# Substitutions in a nanobody against a Burkholderiales host attachment protein

The surface covered by this nanobody lay near the C-terminal end of a host attachment protein from Burkholderiales. It combined helical residues with an adjoining loop, flanked by part of a strand and a lysine near the N-terminus. All structures and outcomes here were computed, and no affinity was measured.

Target, possibly one domain of the full protein: MEHPMKKTWIVVADEAIARLLEVDDRILKPVEELTDPDAHAKAAEMRHDAHGRRGNSITASAGEAELHQEGQRFAKQVAQRLAQFHQEGRFSSLKVVAAPRFLGYLRQAWSPQVAGIIADELDKDLVKASFDELEKRLLPAHA

Starting nanobody: EVQLVESGGGVVQPGGSLRLSCVASRIILRDRAVAWYRQTPGNQRDWLATIFNSDYTKYADSVKGRFTVSRDNAKNTVYLQMNSLRPEDTALYYCRDNLDDYWGQGTLVTVSS

The predicted pose of the binder on its target:
């Protein structure tokens, strides 16, 4: 069985931002950043509704459902974009770093081709971490 | 040297079951995502299932509900339990270490009436 050349990417994401990163000789290079501006708007609406409309559990339940659906939609967008890059041969191995709830959404959204090559998952929200911190935490010293 | 060795393949009737094993030497599978794939002649390998170091499992839609991946860390082994087998499940089955891209040599499963 032949061992093809490994091209590793890392996705670092939460419900509002996904950072697609290429690993090159222990250095992380940015490839693309995906954002979901609706994630902040829906979170603000939910906090406003809870504050101003307390006592109506239907309203709170509807706001929670909208956040859940938005998280699922953004996870599908991220998974679809990574599937496109994978089809183009841009990576052959993927490490997934995501806020816990968003990791759950991503797990349901991967194409089979991407799902098969996920090498590691870390359930942490590191979207604001520096490249130095990401390199230290996510890249093995030797492999 | 690192080796992954699949076993448990064979000939089975439709509706039957088989359990495949993937045993590793020189690497510890507990710390790795381990995937199962299958391949028919002339086609690319199809991803079936992955078990992660956290024991989280994920399945391709084509096998969800019929196949189960599991791990025995004491034996450094990952299993694929295949139930309700169909003729289209006939293939060469591989395990893969997703961290360093090691593959086994495959074990043949034939489902025929």

Numbering runs sequentially along each chain, without antibody conventions. Each design carried one nanobody substitution and was compared with the baseline, the best design up to that point. The starting nanobody had no reliably modelled binding pose.

## F52L

Predicted affinity fell with F52L in CDR2. Neither the phenylalanine nor the leucine version settled convincingly on the target, so no contact could explain the difference. The starting sequence remained the baseline.

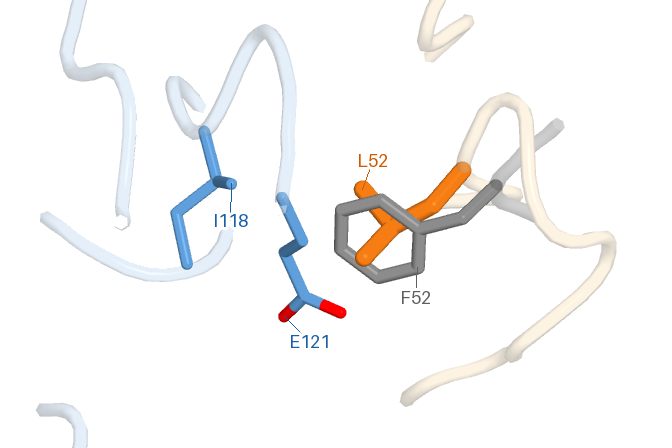
F52L near target I118 and E121, with the old side chain gray, the new one orange and target residues blue. These views use one predicted model apiece and draw its polar contacts as dashes; the text follows the consensus of the predictions, so the two can differ.

## R30G

R30G, in CDR1, was predicted to be advantageous and became the baseline. The nanobody now had a defined pose, although G30 made no consistent target contact. The benefit was probably indirect, perhaps because glycine let the loop bend differently or removed an awkward charged side chain.

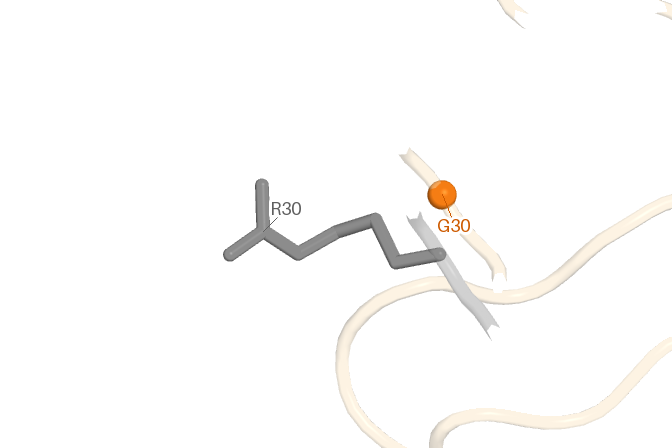
R30G, with no target residue near enough to be drawn.

## N98M

With N98M in CDR3, predicted affinity fell sharply. N98 had hydrogen-bonded to the backbone of target G116 and I118, whereas the methionine design had no dependable pose. The longer side chain may not have fitted so close to the target's main chain.

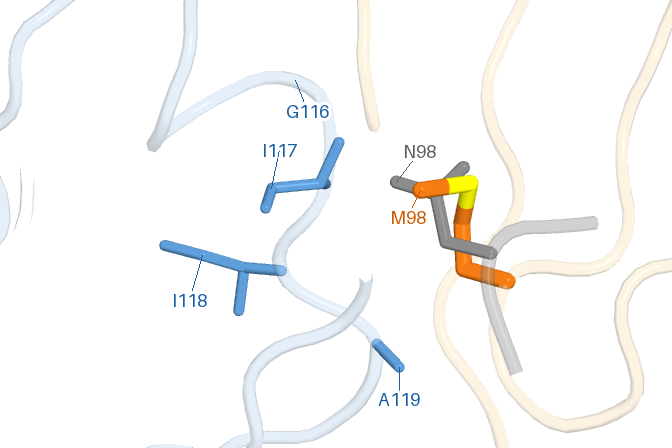
N98M beside target G116, I117, I118 and A119.

## F52I

F52I was predicted to be severely damaging. In this baseline F52 lay against target I118 and E121, and with isoleucine the pose became uncertain. Isoleucine is also hydrophobic, but it branches right next to the backbone, a shape that may have suited the site poorly.

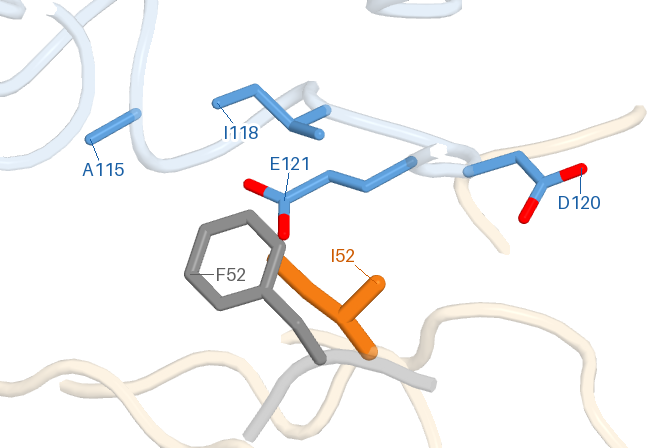
F52I with target A115, I118, D120 and E121.

## D100L

Predicted affinity rose with D100L in CDR3, and the baseline became R30G+D100L. Both aspartate and leucine only grazed target K6, so the contacts did not explain the gain. An acid near a lysine might look useful, but this pair had formed no salt bridge.

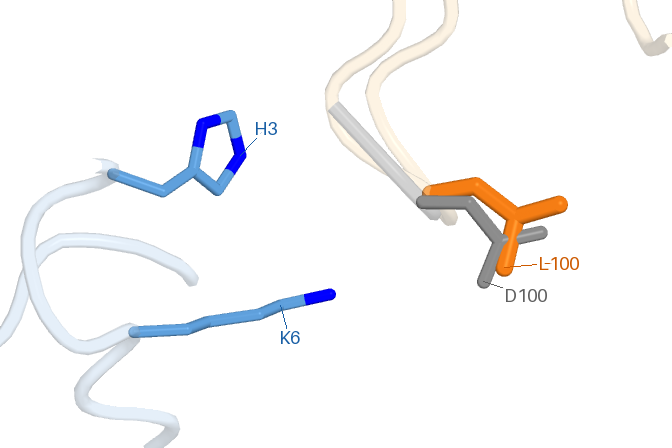
D100L near target H3 and K6.

## N53E

N53E, in CDR2, brought a steep fall in predicted affinity. N53 had rested against target D120 and hydrogen-bonded to the backbone of E121, while the glutamate design could not be placed reliably. Adding a negative charge beside two acidic target residues probably caused repulsion.

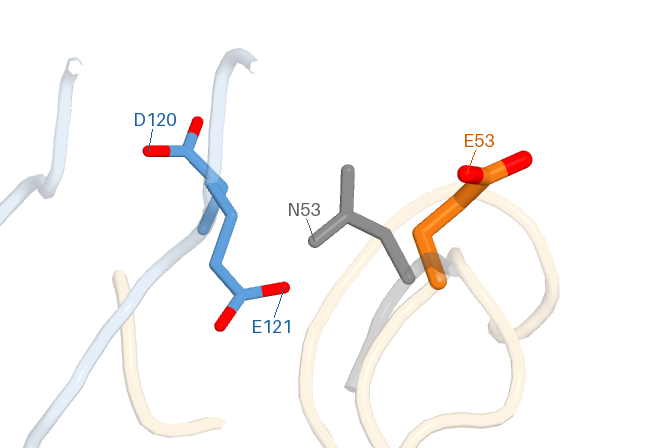
N53E, laid onto the earlier design's pose, beside target D120 and E121.

## K58L

Predicted affinity rose substantially with K58L in CDR2, making R30G+K58L+D100L the baseline. K58 had hydrogen-bonded to the backbone of target R107 and packed against W110 and A115. Leucine packed only against R107, and nanobody N53 also lost its packing with D120.

Fewer contacts thus accompanied a better prediction. A plausible reading is that a compact, neutral side chain suited this spot better than a positive charge beside the target's arginine.

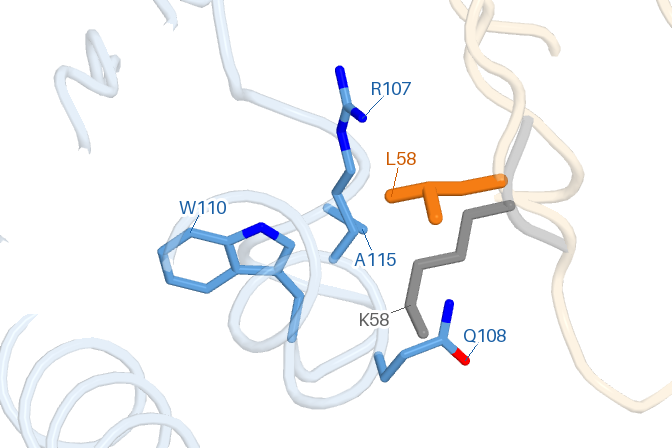
K58L with target R107, Q108, W110 and A115.

## F52N

F52N was predicted to be highly damaging and was not kept. The phenylalanine's packing against target I118 and E121 gave way to an unresolved pose. A small polar amide was probably a poor cover for the hydrophobic I118.

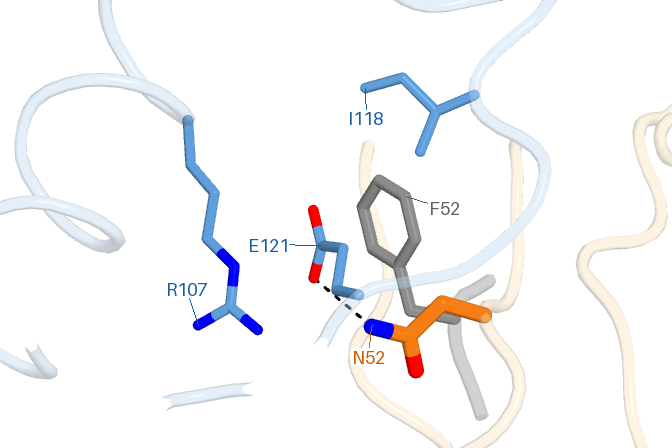
F52N near target R107, I118 and E121.

## R32L

R32L, in CDR1, was predicted to be tolerated, with essentially no change, and the baseline stayed. R32 had only brushed target A119, and leucine made no persistent contact.

Elsewhere, nanobody N98 gained packing against A119, while three hydrogen bonds to the target backbone disappeared: nanobody A33 to A119, T50 to A115 and R96 to G116. Losing these bonds did not necessarily lower the prediction.

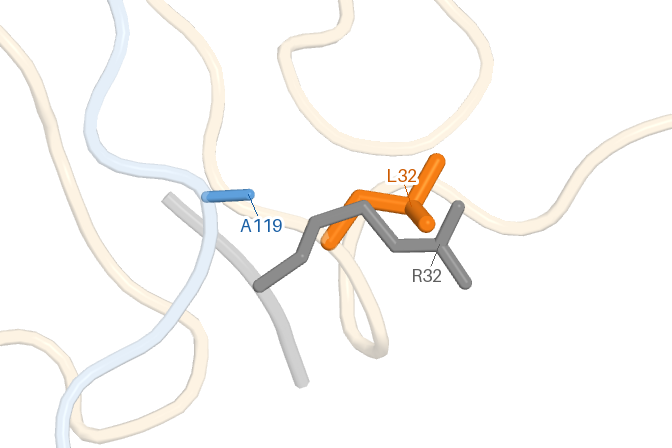
R32L beside target A119.

## L58W

Predicted affinity fell markedly with L58W. Where leucine had touched only target R107, tryptophan also reached W110, A115 and I118. Nanobody R96 gained packing against I117 and N98 against A119, but the A33 and T50 hydrogen bonds were lost, as was N98's packing against I118. The bulky ring may have made its extra contacts by pushing the rest of the interface out of position.

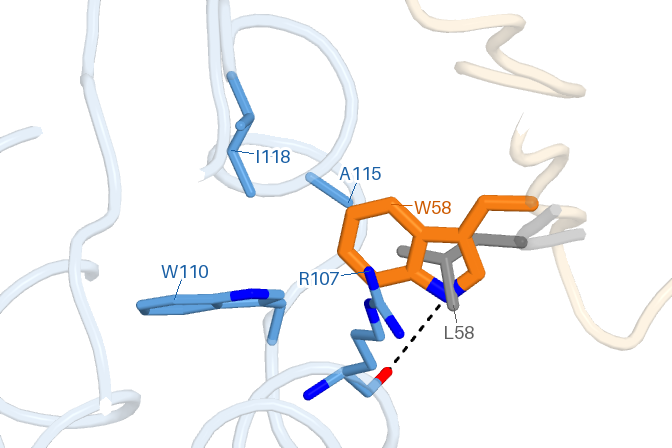
L58W with target R107, W110, A115 and I118.

## N98F

N98F was predicted to be strongly damaging. Asparagine had hydrogen-bonded to the backbone of target G116 and I118 and packed against I117 and I118. Phenylalanine lay against G116, I117 and A119 without those bonds.

The A33, T50 and R96 hydrogen bonds also went. Since R32L had lost the same three at no evident cost, the ring's own fit was the likelier problem.

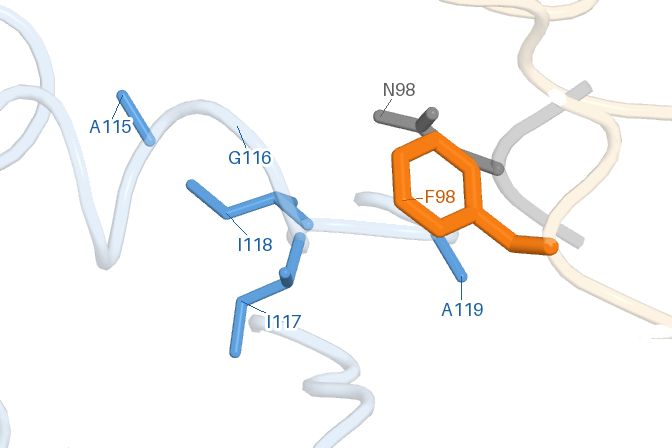
N98F alongside target residues A115 through A119.

## N98W

Predicted affinity also fell steeply with N98W. Asparagine's close fit against target G116, I117 and I118 was replaced by no trustworthy pose at all, suggesting that there was too little room for an indole.

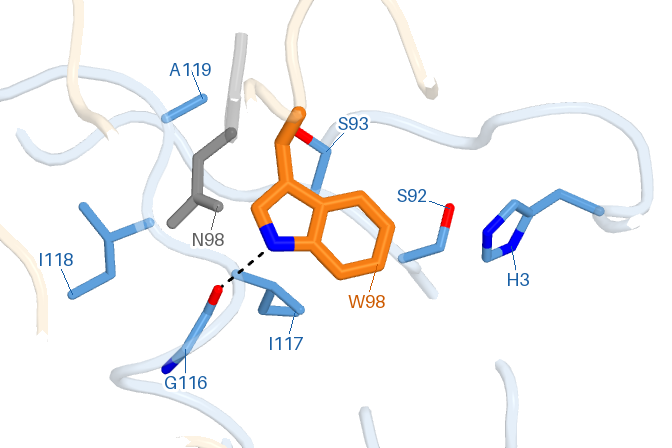
N98W with target H3, S92, S93 and G116 through A119.

## N98L

N98L left predicted affinity about level and was not carried forward. Leucine packed only against target A119, giving up asparagine's contacts with G116, I117 and I118. The A33, T50 and R96 hydrogen bonds were again lost.

Asparagine's hydrogen bonds were therefore dispensable in this model. Leucine resembles asparagine in length and branching, so shape may have mattered more here than polarity.

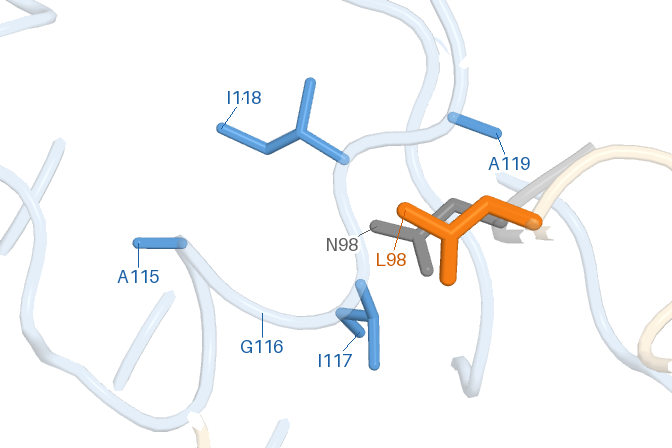
N98L alongside target residues A115 through A119.

## R96D

The CDR3 charge reversal R96D was predicted to be damaging. Arginine had hydrogen-bonded to the backbone of target G116, whereas aspartate formed a salt bridge with K6.

Nanobody V2 and N98 gained backbone hydrogen bonds to target H3 and S93, respectively, and N98 packed against A119. Lost were nanobody Y37's packing against G116, the T50 bond to A115 and the L99 backbone bond to K6. The new contacts apparently did not compensate for a looser hold around A115 and G116.

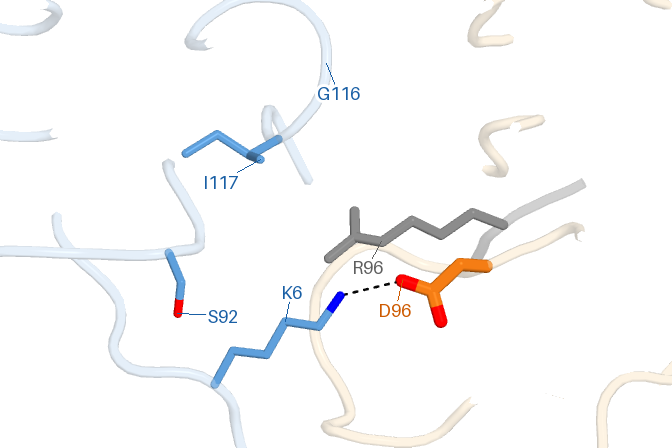
R96D with target K6, S92, G116 and I117.

## N98Y

N98Y produced a large fall in predicted affinity. No credible pose remained to replace asparagine's contacts with target G116, I117 and I118. Tyrosine's hydroxyl can hydrogen-bond, but its ring was probably too large, consistent with the other aromatics here.

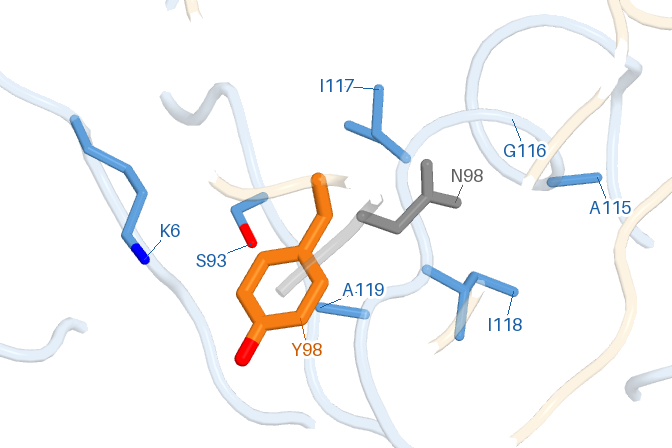
N98Y with target K6, S93 and A115 through A119.

## Y56G

Predicted affinity fell with Y56G in CDR2. Tyrosine had packed against target R107 and hydrogen-bonded to Q108, while glycine scarcely reached R107. The T50 bond to A115 and N98's packing against I118 were lost too. Tyrosine probably suited this helix because it offered both a flat face for the arginine and a polar group for the glutamine.

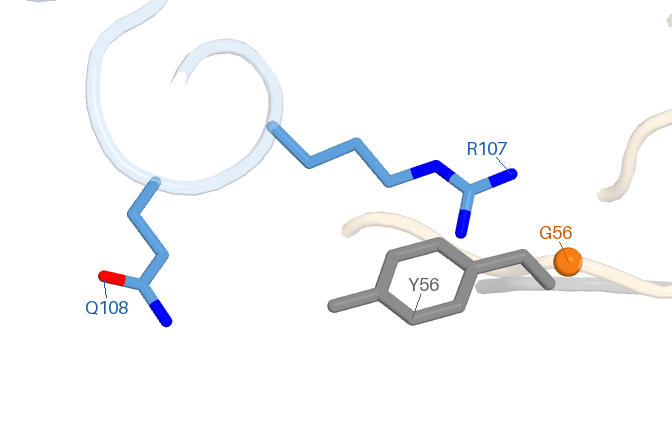
Y56G beside target R107 and Q108.

## A35F

A35F, in CDR1, was predicted to be very damaging. A35 had made only slight contact with target G116, and the phenylalanine design had no well-defined pose. That light contact may have marked a tight approach between the proteins, with no space for a ring.

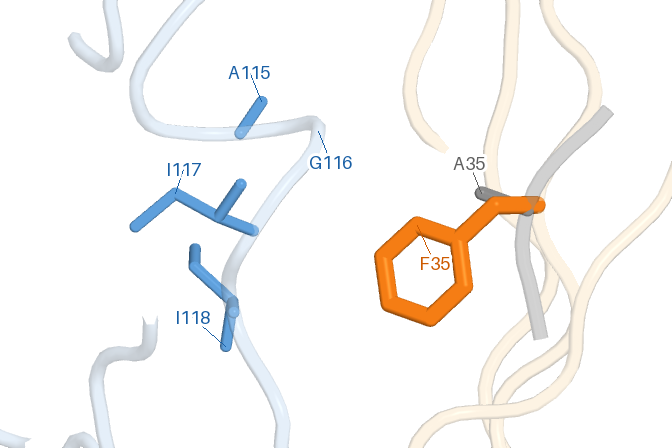
A35F with target A115, G116, I117 and I118.

## F52L on R30G+K58L+D100L

On this baseline, F52L raised predicted affinity and was kept. Leucine packed against target I118 and E121, as phenylalanine had. Nanobody N53 regained its packing against D120, and L58 now reached A115, suggesting that the smaller side chain let CDR2 sit closer.

The same substitution had been unfavorable in the starting sequence, which lacked a defined pose. Its value depended on the other three substitutions, though which of them mattered was not isolated.

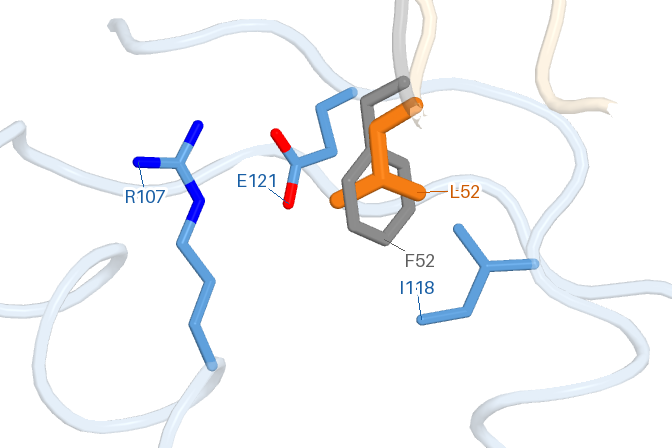
F52L with target R107, I118 and E121.

## What the predictions favored at this surface

The best design was R30G+F52L+K58L+D100L, with a confidently modelled interface and a predicted affinity far above that of the start.

Final nanobody: EVQLVESGGGVVQPGGSLRLSCVASRIILGDRAVAWYRQTPGNQRDWLATILNSDYTLYADSVKGRFTVSRDNAKNTVYLQMNSLRPEDTALYYCRDNLLDYWGQGTLVTVSS

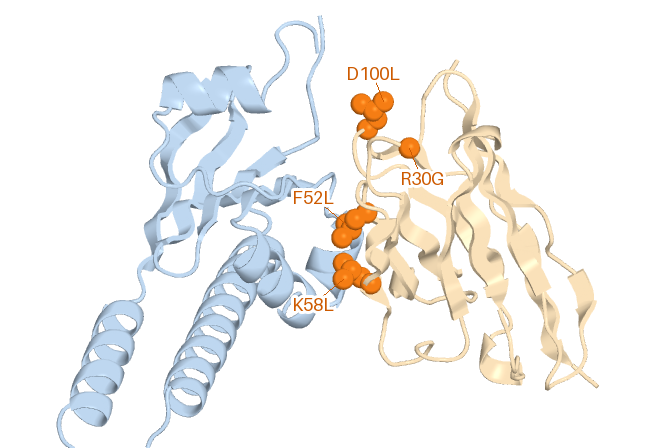
The final complex, with the target pale blue, the nanobody pale orange and side chains that differ from the start as orange spheres.

Much of the modelled interface ran along the exposed backbone of target A115 through E121. Nanobody T50 hydrogen-bonded to A115; Y37, R96 and N98 to G116; N98 also to I118; A33 to A119; and N53 to E121. Framework W47 covered P112, A115 and G116. On either side, nanobody S54, Y56 and L58 engaged target R107, Y56 bonded to Q108, and the L99 backbone bonded to K6.

The predictions favored moderately sized side chains against this surface. These were leucine at nanobody position 58, asparagine or leucine at 98 and, with the other substitutions in place, leucine at 52. They also favored keeping a small residue at 35, neutral asparagine at 53, tyrosine at 56 and arginine at 96. G30 and L100 helped for reasons the contacts did not reveal.

By the same predictions, a binder should avoid large rings at 35, 58 and 98, methionine at 98, isoleucine or asparagine at 52, and acidic residues at 53 and 96. Close fit appeared to matter more than added contacts.